# A nanobody against an enoyl-CoA hydratase/isomerase family protein

The nanobody covers a surface of loops and short helices on an enoyl-CoA hydratase/isomerase family protein from Alphaproteobacteria. This surface mixes acidic and basic side chains, exposed backbone and a hydrophobic patch near the C-terminus.

Target sequence: MADTLRSHGRVGLLIEGAVATVTFDRPEARNAITFEMYRQLGDICDTLEATPGLRAIVFRGKGGAFVAGTDISEFTAFEGGQDGLAYEDKIAATIARVEALPAPTLAVIEGAAMGGGLVITTACDLRIVTPEARFGVPIARTVGNCLSQANVARLVRAFGVGPTKTMLLLSQALDGETAYRLGFASACVSPEALEEEVSRTLDRLCKAAPLTIAACCEMVAKLEPETPDDAQTVARIYASKDFREGVDAFLSKRKPEWSGT

Starting nanobody: QVQLQESGGGLVQAGGSLRLSCAAAGRTSSRLLIGWFRQAPGKEREFVGTMALRTGTAYYADSVKGRFIISRDNAKNTVYLQMNSLKPEDTAVYYCAAWGTSEDDEEDDDYWGQGTQVTVSS

Folding the sequences together gives this model.
Amino acid sequence: MADTLRSHGRVGLLIEGAVATVTFDRPEARNAITFEMYRQLGDICDTLEATPGLRAIVFRGKGGAFVAGTDISEFTAFEGGQDGLAYEDKIAATIARVEALPAPTLAVIEGAAMGGGLVITTACDLRIVTPEARFGVPIARTVGNCLSQANVARLVRAFGVGPTKTMLLLSQALDGETAYRLGFASACVSPEALEEEVSRTLDRLCKAAPLTIAACCEMVAKLEPETPDDAQTVARIYASKDFREGVDAFLSKRKPEWSGT
Amino acid sequence: QVQLQESGGGLVQAGGSLRLSCAAAGRTSSRLLIGWFRQAPGKEREFVGTMALRTGTAYYADSVKGRFIISRDNAKNTVYLQMNSLKPEDTAVYYCAAWGTSEDDEEDDDYWGQGTQVTVSS
């Protein structure tokens, strides 16, 4: 009853000393992200860009998940490829804001980091995961949509081509131990040890030379190649009968029947 | 946990109207779709329509478009199925169900009501 007015979820911000914590706060939906939550994340980026003296920015989810993907009910109003283009442009712009934040970012990942949630983790500088964390982009099995070119590039940089194709083509999730072995995460620790590992990592960041940290992040970011144009592909997929079928099947609680058109 | 209770079924003559209610009890949230399904004797369960609680958007099976209207009352945490221009073919047990809107569909729980009988006489 009381939850209906807060149904769109929240993204919270807490600043304690030199550390900001961004919290995805929709635990009843495993923090599945809404357009309102993306908007709030943008506002938080505005605040963080205007906050002097930050040494670290933490991203985490409330209630044992990071972000379990996009709330699929957001797609019910899409009528064609232009809606898909606008959606992917908005997401890409928000993700770019996270990448450009003025202090090193740390994602703390328990449970699901799926779809747009996974993309957010790849936009952070560092990641700490639990063994049971799940990383995936199940679009080929579920909705029949696609990612922007920029976000595919982020996955390839984070995981390599092979694991990226496994997630995109087979809709298979990677676990936290695998993400650690691939170099995606700097640590993989049990839930019981998680807060200690987060505290140690933040302590190291806060004691480090901040200009050197900023220069390292900038230099790594400058290696990113120019992103090819994706408008034709994105528009085609979001205009497809299969995308409509994926949304319709989800709304009807049935398995989709893909036509390839 | 979400508990669903249907009500409002009964006997109605062809061409008539009936309104079903699906009351959600327990922890409810905007994370859910509330859908209506029906099962006639000897047939498989059939999708009727869905309401996304967060957005208020409704989606209907072709067989009921234009005749059935799904609405909600957020204060009562209730979803309604207004069934108009009823036909004998609409005779079935009607169920409400709830499931998650998350892209990560493997970990969301589904919830089902007990059903309510609708009988449309000629």

All structures and binding effects here are computed predictions, and none is measured. Numbering runs sequentially along each chain, without an antibody scheme. Residues belong to the nanobody unless identified as the target's. Each step mutates the baseline, the best design so far.

## Charged contacts and the CDR1 rim

Step 1 is Arg54Glu/Glu103Asp/Glu107Asp/Asp108Gly. Arg54, in CDR2, forms salt bridges with target Asp71 and Glu74 and hydrogen bonds with target His8 and Ser73. In CDR3, Glu103 binds the backbone of target Thr70, Glu107 pairs with target Arg30 and Arg134, and Asp108 with that same Arg30. The predicted effect is negative. The pose shifts and these contacts disappear, leaving Glu54 grazing target Glu132. Reversing the charge beside an acidic pair is a plausible cause, though the CDR3 mutations may contribute.

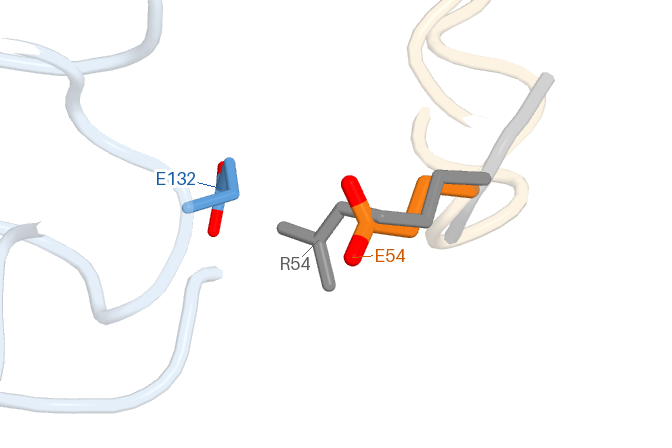
Arg54Glu near target Glu132, with the old binder laid onto the new pose and, as in every close-up, the old side chain gray, the new orange and target residues blue. Throughout, dashed lines are the polar contacts of just the one model drawn; the text follows the consensus of the predictions, so the two can differ.

Step 2, Thr28Ile, changes a CDR1 residue that only brushes target Asp3. The calculation favors it, and Ile28 enters the baseline. The isoleucine finds no steady partner. Elsewhere, Asp110 gains packing against target Lys253 and Tyr59 loses it against target Asp248, which does not readily explain the result.

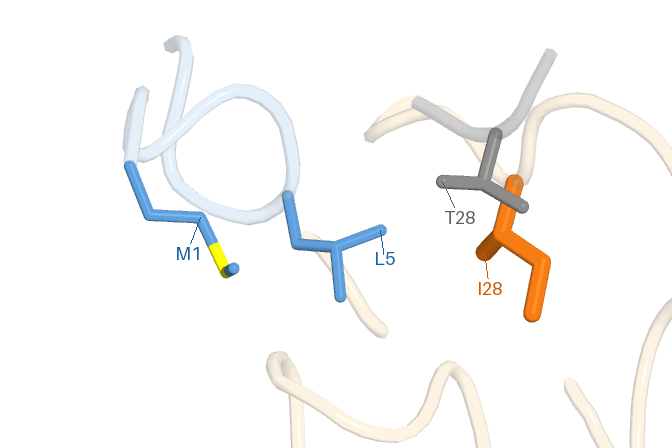
Thr28Ile, shown with target Met1 and Leu5.

Step 3 combines Ser30Leu/Tyr59Phe/Thr101Phe/Asp108Leu. Ser30 hydrogen-bonds to target Ser7 and Arg26, Tyr59 rests on target Leu251, Thr101 hydrogen-bonds to target Asp71 and Ile72, and Asp108 pairs with target Arg30. A large predicted loss follows, with no reliable placement of the nanobody. Every mutation removes a polar group, so lost bonds are a likely cause, perhaps with crowding by Phe101.

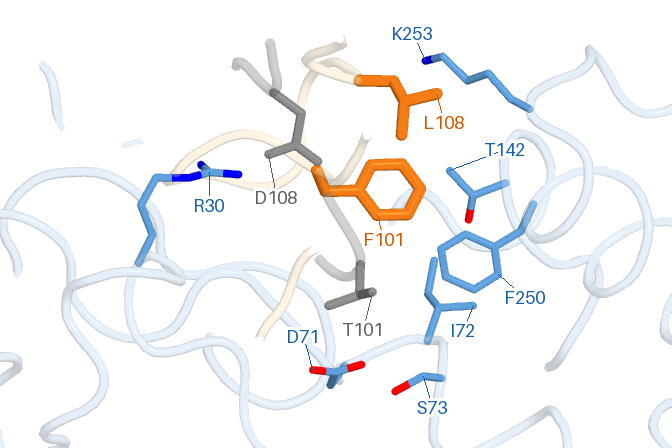
Thr101Phe and Asp108Leu laid onto the earlier design's pose, among target residues including Arg30, Asp71, Ile72 and Phe250.

Step 4 tests Arg31Asn in CDR1, where the arginine lies against target Glu28 and Ala29 and hydrogen-bonds to the former's backbone. The prediction is essentially unchanged, so the baseline stays. Asn31 keeps the hydrogen bond and the Ala29 contact, suggesting that this site needs neither a long side chain nor a charge.

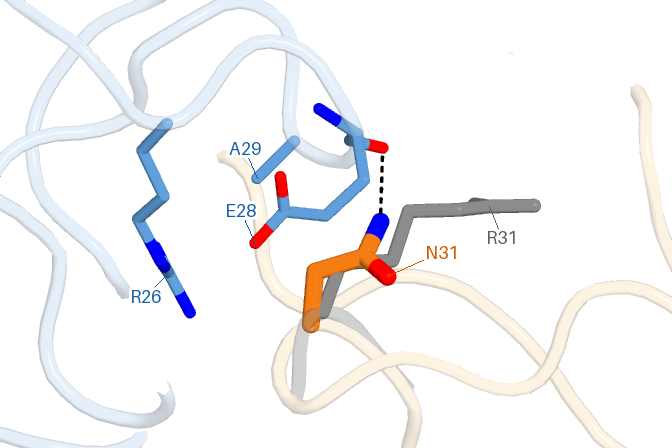
Arg31Asn beside target Arg26, Glu28 and Ala29.

## CDR2 and its neighbors

Step 5 introduces Arg54Tyr/Tyr59Trp/Trp99Thr/Thr101Val. Arg54 and Thr101 both engage target Asp71, Tyr59 covers target Leu251, and Trp99, in CDR3, hydrogen-bonds to the backbone of target Phe250. The set is strongly disfavored by the calculation. In a shifted pose, Tyr54 still packs on target Ser7, His8 and Thr34, and Trp59 on target Thr76 and Leu251. However, the salt bridges at 54 and the side-chain hydrogen bonds at 54, 99 and 101 are gone. Packing apparently cannot replace this polar network.

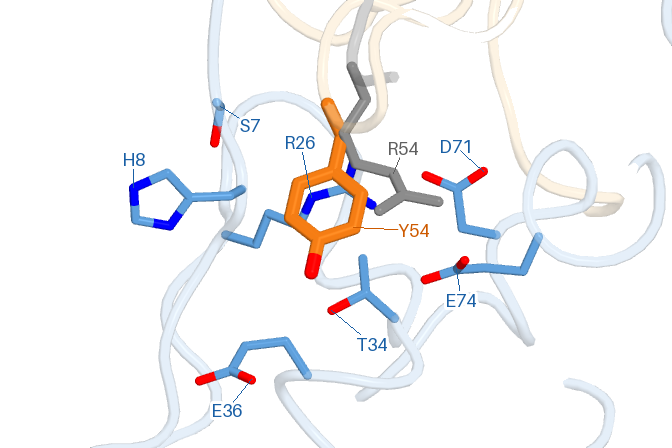
Arg54Tyr with target Ser7, His8, Thr34, Asp71 and Glu74.

Step 6, Ala52Leu, enlarges a CDR2 residue that scarcely reaches target Ser73. The predicted effect is neutral, and Ala52 stays. Leucine now packs on that serine, but Arg54 loses its bridge to target Asp71 and Leu33 its contact with target Leu251. Gains and losses may simply cancel.

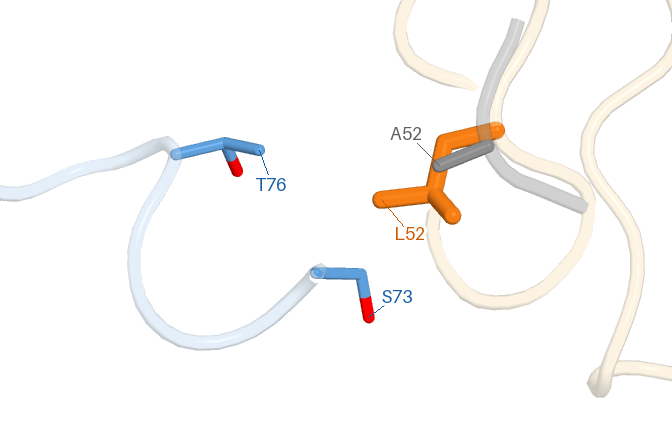
Ala52Leu beside target Ser73 and Thr76.

Step 7 makes the single mutation Tyr59Asp, replacing the ring that lies on target Leu251. The predicted effect is strongly negative, and no dependable pose emerges. Aspartate probably suits this site poorly because it offers little hydrophobic surface and brings a negative charge near target Asp248.

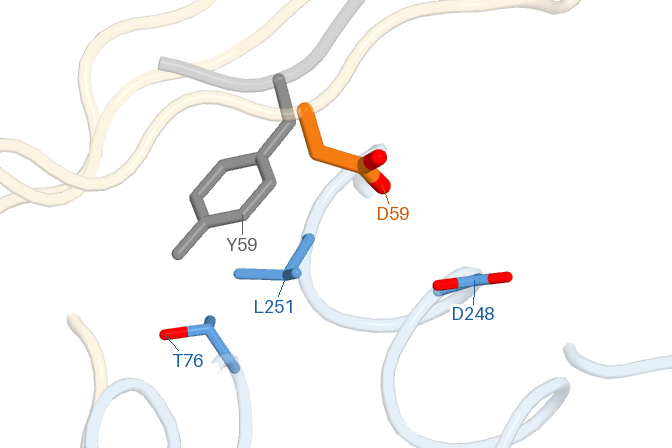
Tyr59Asp with target Thr76, Asp248 and Leu251.

Step 8 pairs Ser29Ala/Arg54Gly. Ser29, in CDR1, touches target Glu28, while Arg54 bridges target Asp71 and Glu74. The outcome is a predicted loss. Ala29 keeps its contact and adds target Thr4, but Gly54 only skims the surface, and Ser30 loses its hydrogen bonds. The missing arginine network is the likeliest explanation.

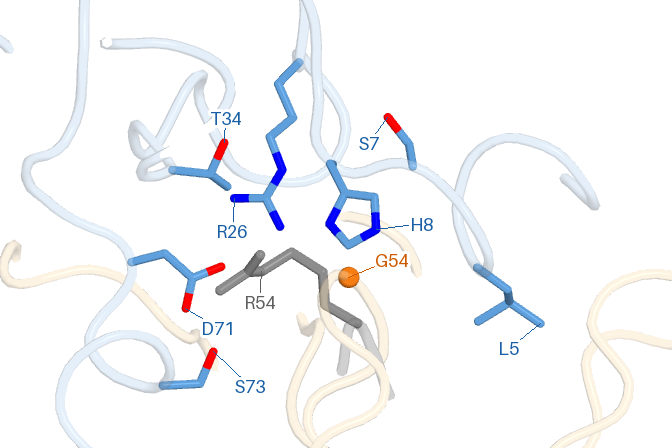
Arg54Gly with target Ser7, His8, Asp71 and Ser73.

## CDR1 and the far side of CDR3

Step 9 is Ser29Val/Arg31Asn/Ile34Val/Glu107Tyr. Ser29 and Arg31 contact target Glu28, Ile34 has no steady target partner, and Glu107 bridges target Arg30 and Arg134. The result is a predicted gain, and all four mutations join the baseline. Tyr107 packs on target Arg134, Asn31 keeps the backbone hydrogen bond, and neither valine makes a lasting contact. Ser102 and Glu103 gain contacts with target Ala68, while Ser30 loses its hydrogen bonds. An aromatic ring can sit well against arginine, but no single mutation can be credited, and Arg31Asn was neutral alone.

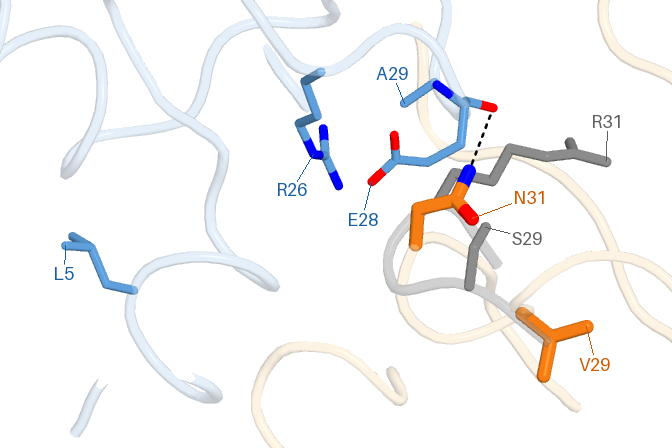
Arg31Asn and Ser29Val near target Leu5, Arg26, Glu28 and Ala29.

Step 10 tries Leu33Ile/Tyr107Trp. Leu33, in CDR1, spans target Phe250 and Leu251, and Tyr107 lies on target Arg134. The calculation disfavors the pair. Trp107 retains its partner, but Ile33 reaches only the phenylalanine, and Thr50 also loses target Leu251. Isoleucine's earlier branch point may fit this patch less well, although the larger ring at 107 could share responsibility.

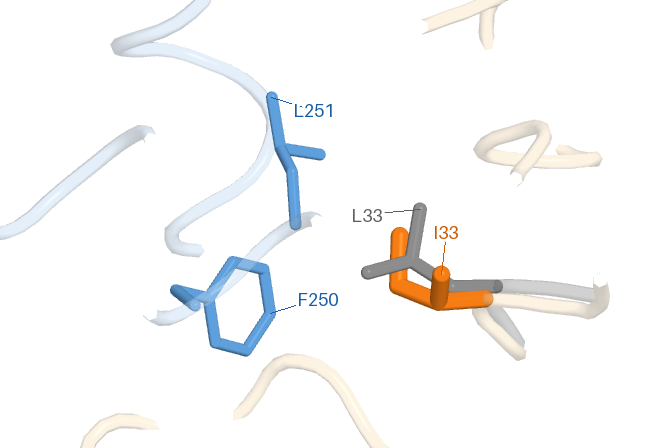
Leu33Ile against target Phe250 and Leu251.

Step 11, Ile28Thr/Asp108Asn, restores the original threonine at a position without steady contact and neutralizes the aspartate paired with target Arg30. The predicted effect is positive, and both mutations carry forward. Asn108 barely meets that arginine, but Tyr107 gains a backbone hydrogen bond to it, and Glu103 regains a backbone pairing with target Thr70. Less crowding of negative charge may help CDR3 settle. That remains an inference, especially since Ile28 was favored on the earlier background.

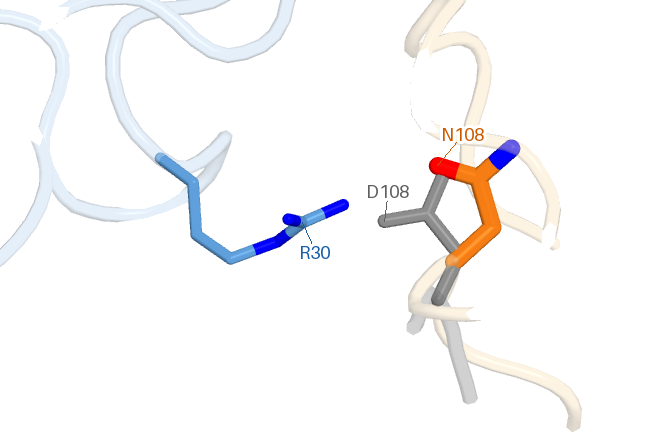
Asp108Asn beside target Arg30.

## Across the CDR2 and CDR3 footprint

Step 12 introduces Thr50Glu/Asp104Tyr. Thr50, in CDR2, touches target Leu251. Asp104 bridges target Arg30 and Arg134, packs on target Met114 and pairs backbones with target Ala68. The predicted loss is large, and the complex cannot be modelled with confidence. Either mutation could be responsible, since one puts charge against a hydrophobic residue and the other replaces a closely held acid with a bulky ring.

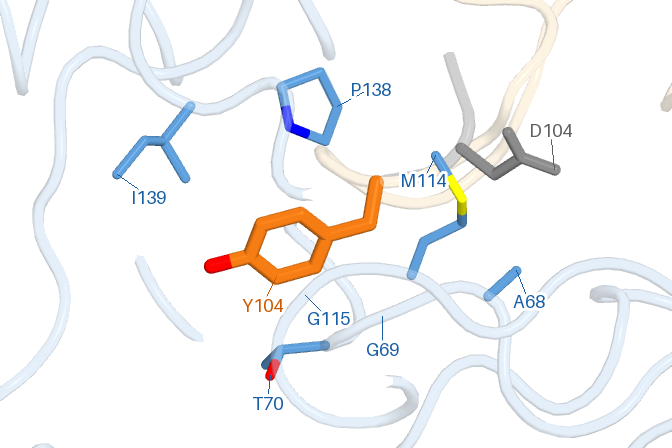
Asp104Tyr among target residues including Ala68, Thr70, Met114 and Pro138.

Step 13 is Arg27Leu/Arg54His/Tyr59Glu/Ser102Asn. Arg27 grazes target Glu28, and Arg54 holds its acidic partners. Tyr59 now hydrogen-bonds to target Thr76 as well as covering target Leu251, while Ser102 binds the backbone of target Ala68. This combination is heavily disfavored by the calculation. The nanobody adopts a different pose, with Glu59 at target Gly63 and Gly64 and the other new residues lacking steady partners. Removing both CDR2 anchors probably undermines the original fit.

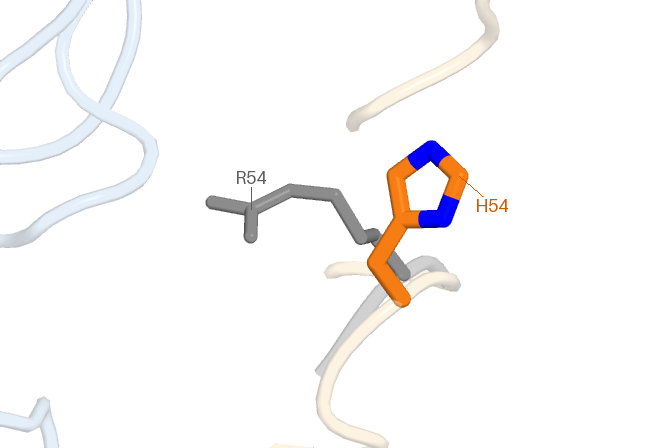
Arg54His with the old binder laid onto the new pose, where no target residue is close enough to be drawn.

Step 14 makes Ser30Gly/Thr50Ile/Arg54Asn/Tyr59Phe. Ser30 by now only brushes target Ser7, Thr50 and Tyr59 share target Leu251, and Arg54 retains its salt bridges. The predicted effect is strongly negative. Gly30 makes only glancing contacts. Ile50 and Phe59 preserve the packing, but Phe59 cannot hydrogen-bond to target Thr76, and Asn54 keeps only the bond to target Ser73. Lost polar contacts, particularly at 54, again offer the likeliest reason.

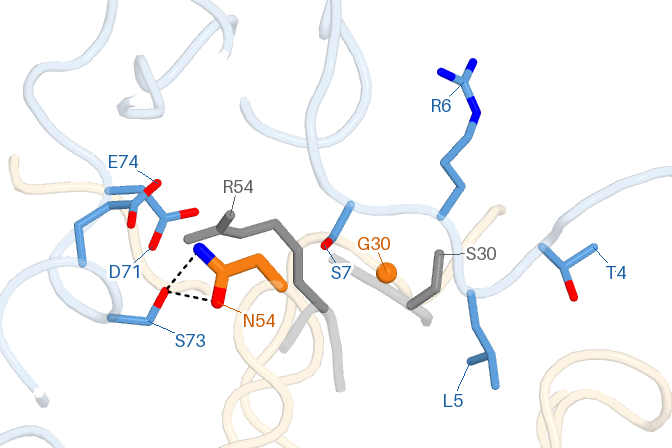
Arg54Asn and Ser30Gly with target residues including Ser7, Asp71, Ser73 and Glu74.

## What this target wants from a binder

The best design comes from step 11 and carries Ser29Val/Arg31Asn/Ile34Val/Glu107Tyr/Asp108Asn. It shows a large predicted gain over the start and has a confidently modelled interface.

Final nanobody: QVQLQESGGGLVQAGGSLRLSCAAAGRTVSNLLVGWFRQAPGKEREFVGTMALRTGTAYYADSVKGRFIISRDNAKNTVYLQMNSLKPEDTAVYYCAAWGTSEDDEYNDDYWGQGTQVTVSS

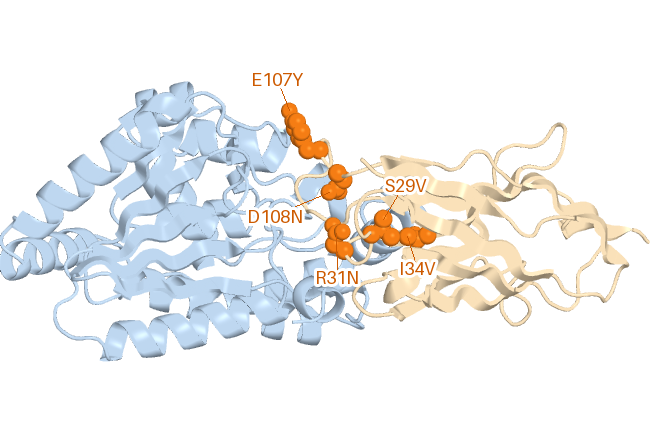
The whole final complex, with the target pale blue, the nanobody pale orange and the side chains that differ from the start as orange spheres.

The predictions favor a long, positive side chain at 54 to reach target Asp71 and Glu74. Every variant replacing this arginine fares worse, though always with other mutations present. Around target Phe250 and Leu251, they favor Leu33, Thr50 and Tyr59, with Trp99 bonding to the backbone.

In CDR3, the favored design keeps small hydroxyl residues at 101 and 102 and Glu103 along the target's Ala68–Ile72 stretch. Asp104 pairs with target Arg30 and Arg134, Asp105 and Glu106 with target Arg141, and Asp110 with target Lys253. Not every salt bridge appears necessary, since tyrosine at 107 and asparagine at 108 both arrive in favored combinations. CDR1 positions 28, 29 and 31 also accept different side chains.

The predictions argue most directly against aspartate at 59. Less certainly, they warn against acid at 50, bulky rings at 101 or 104, and trading the central polar contacts for packing alone.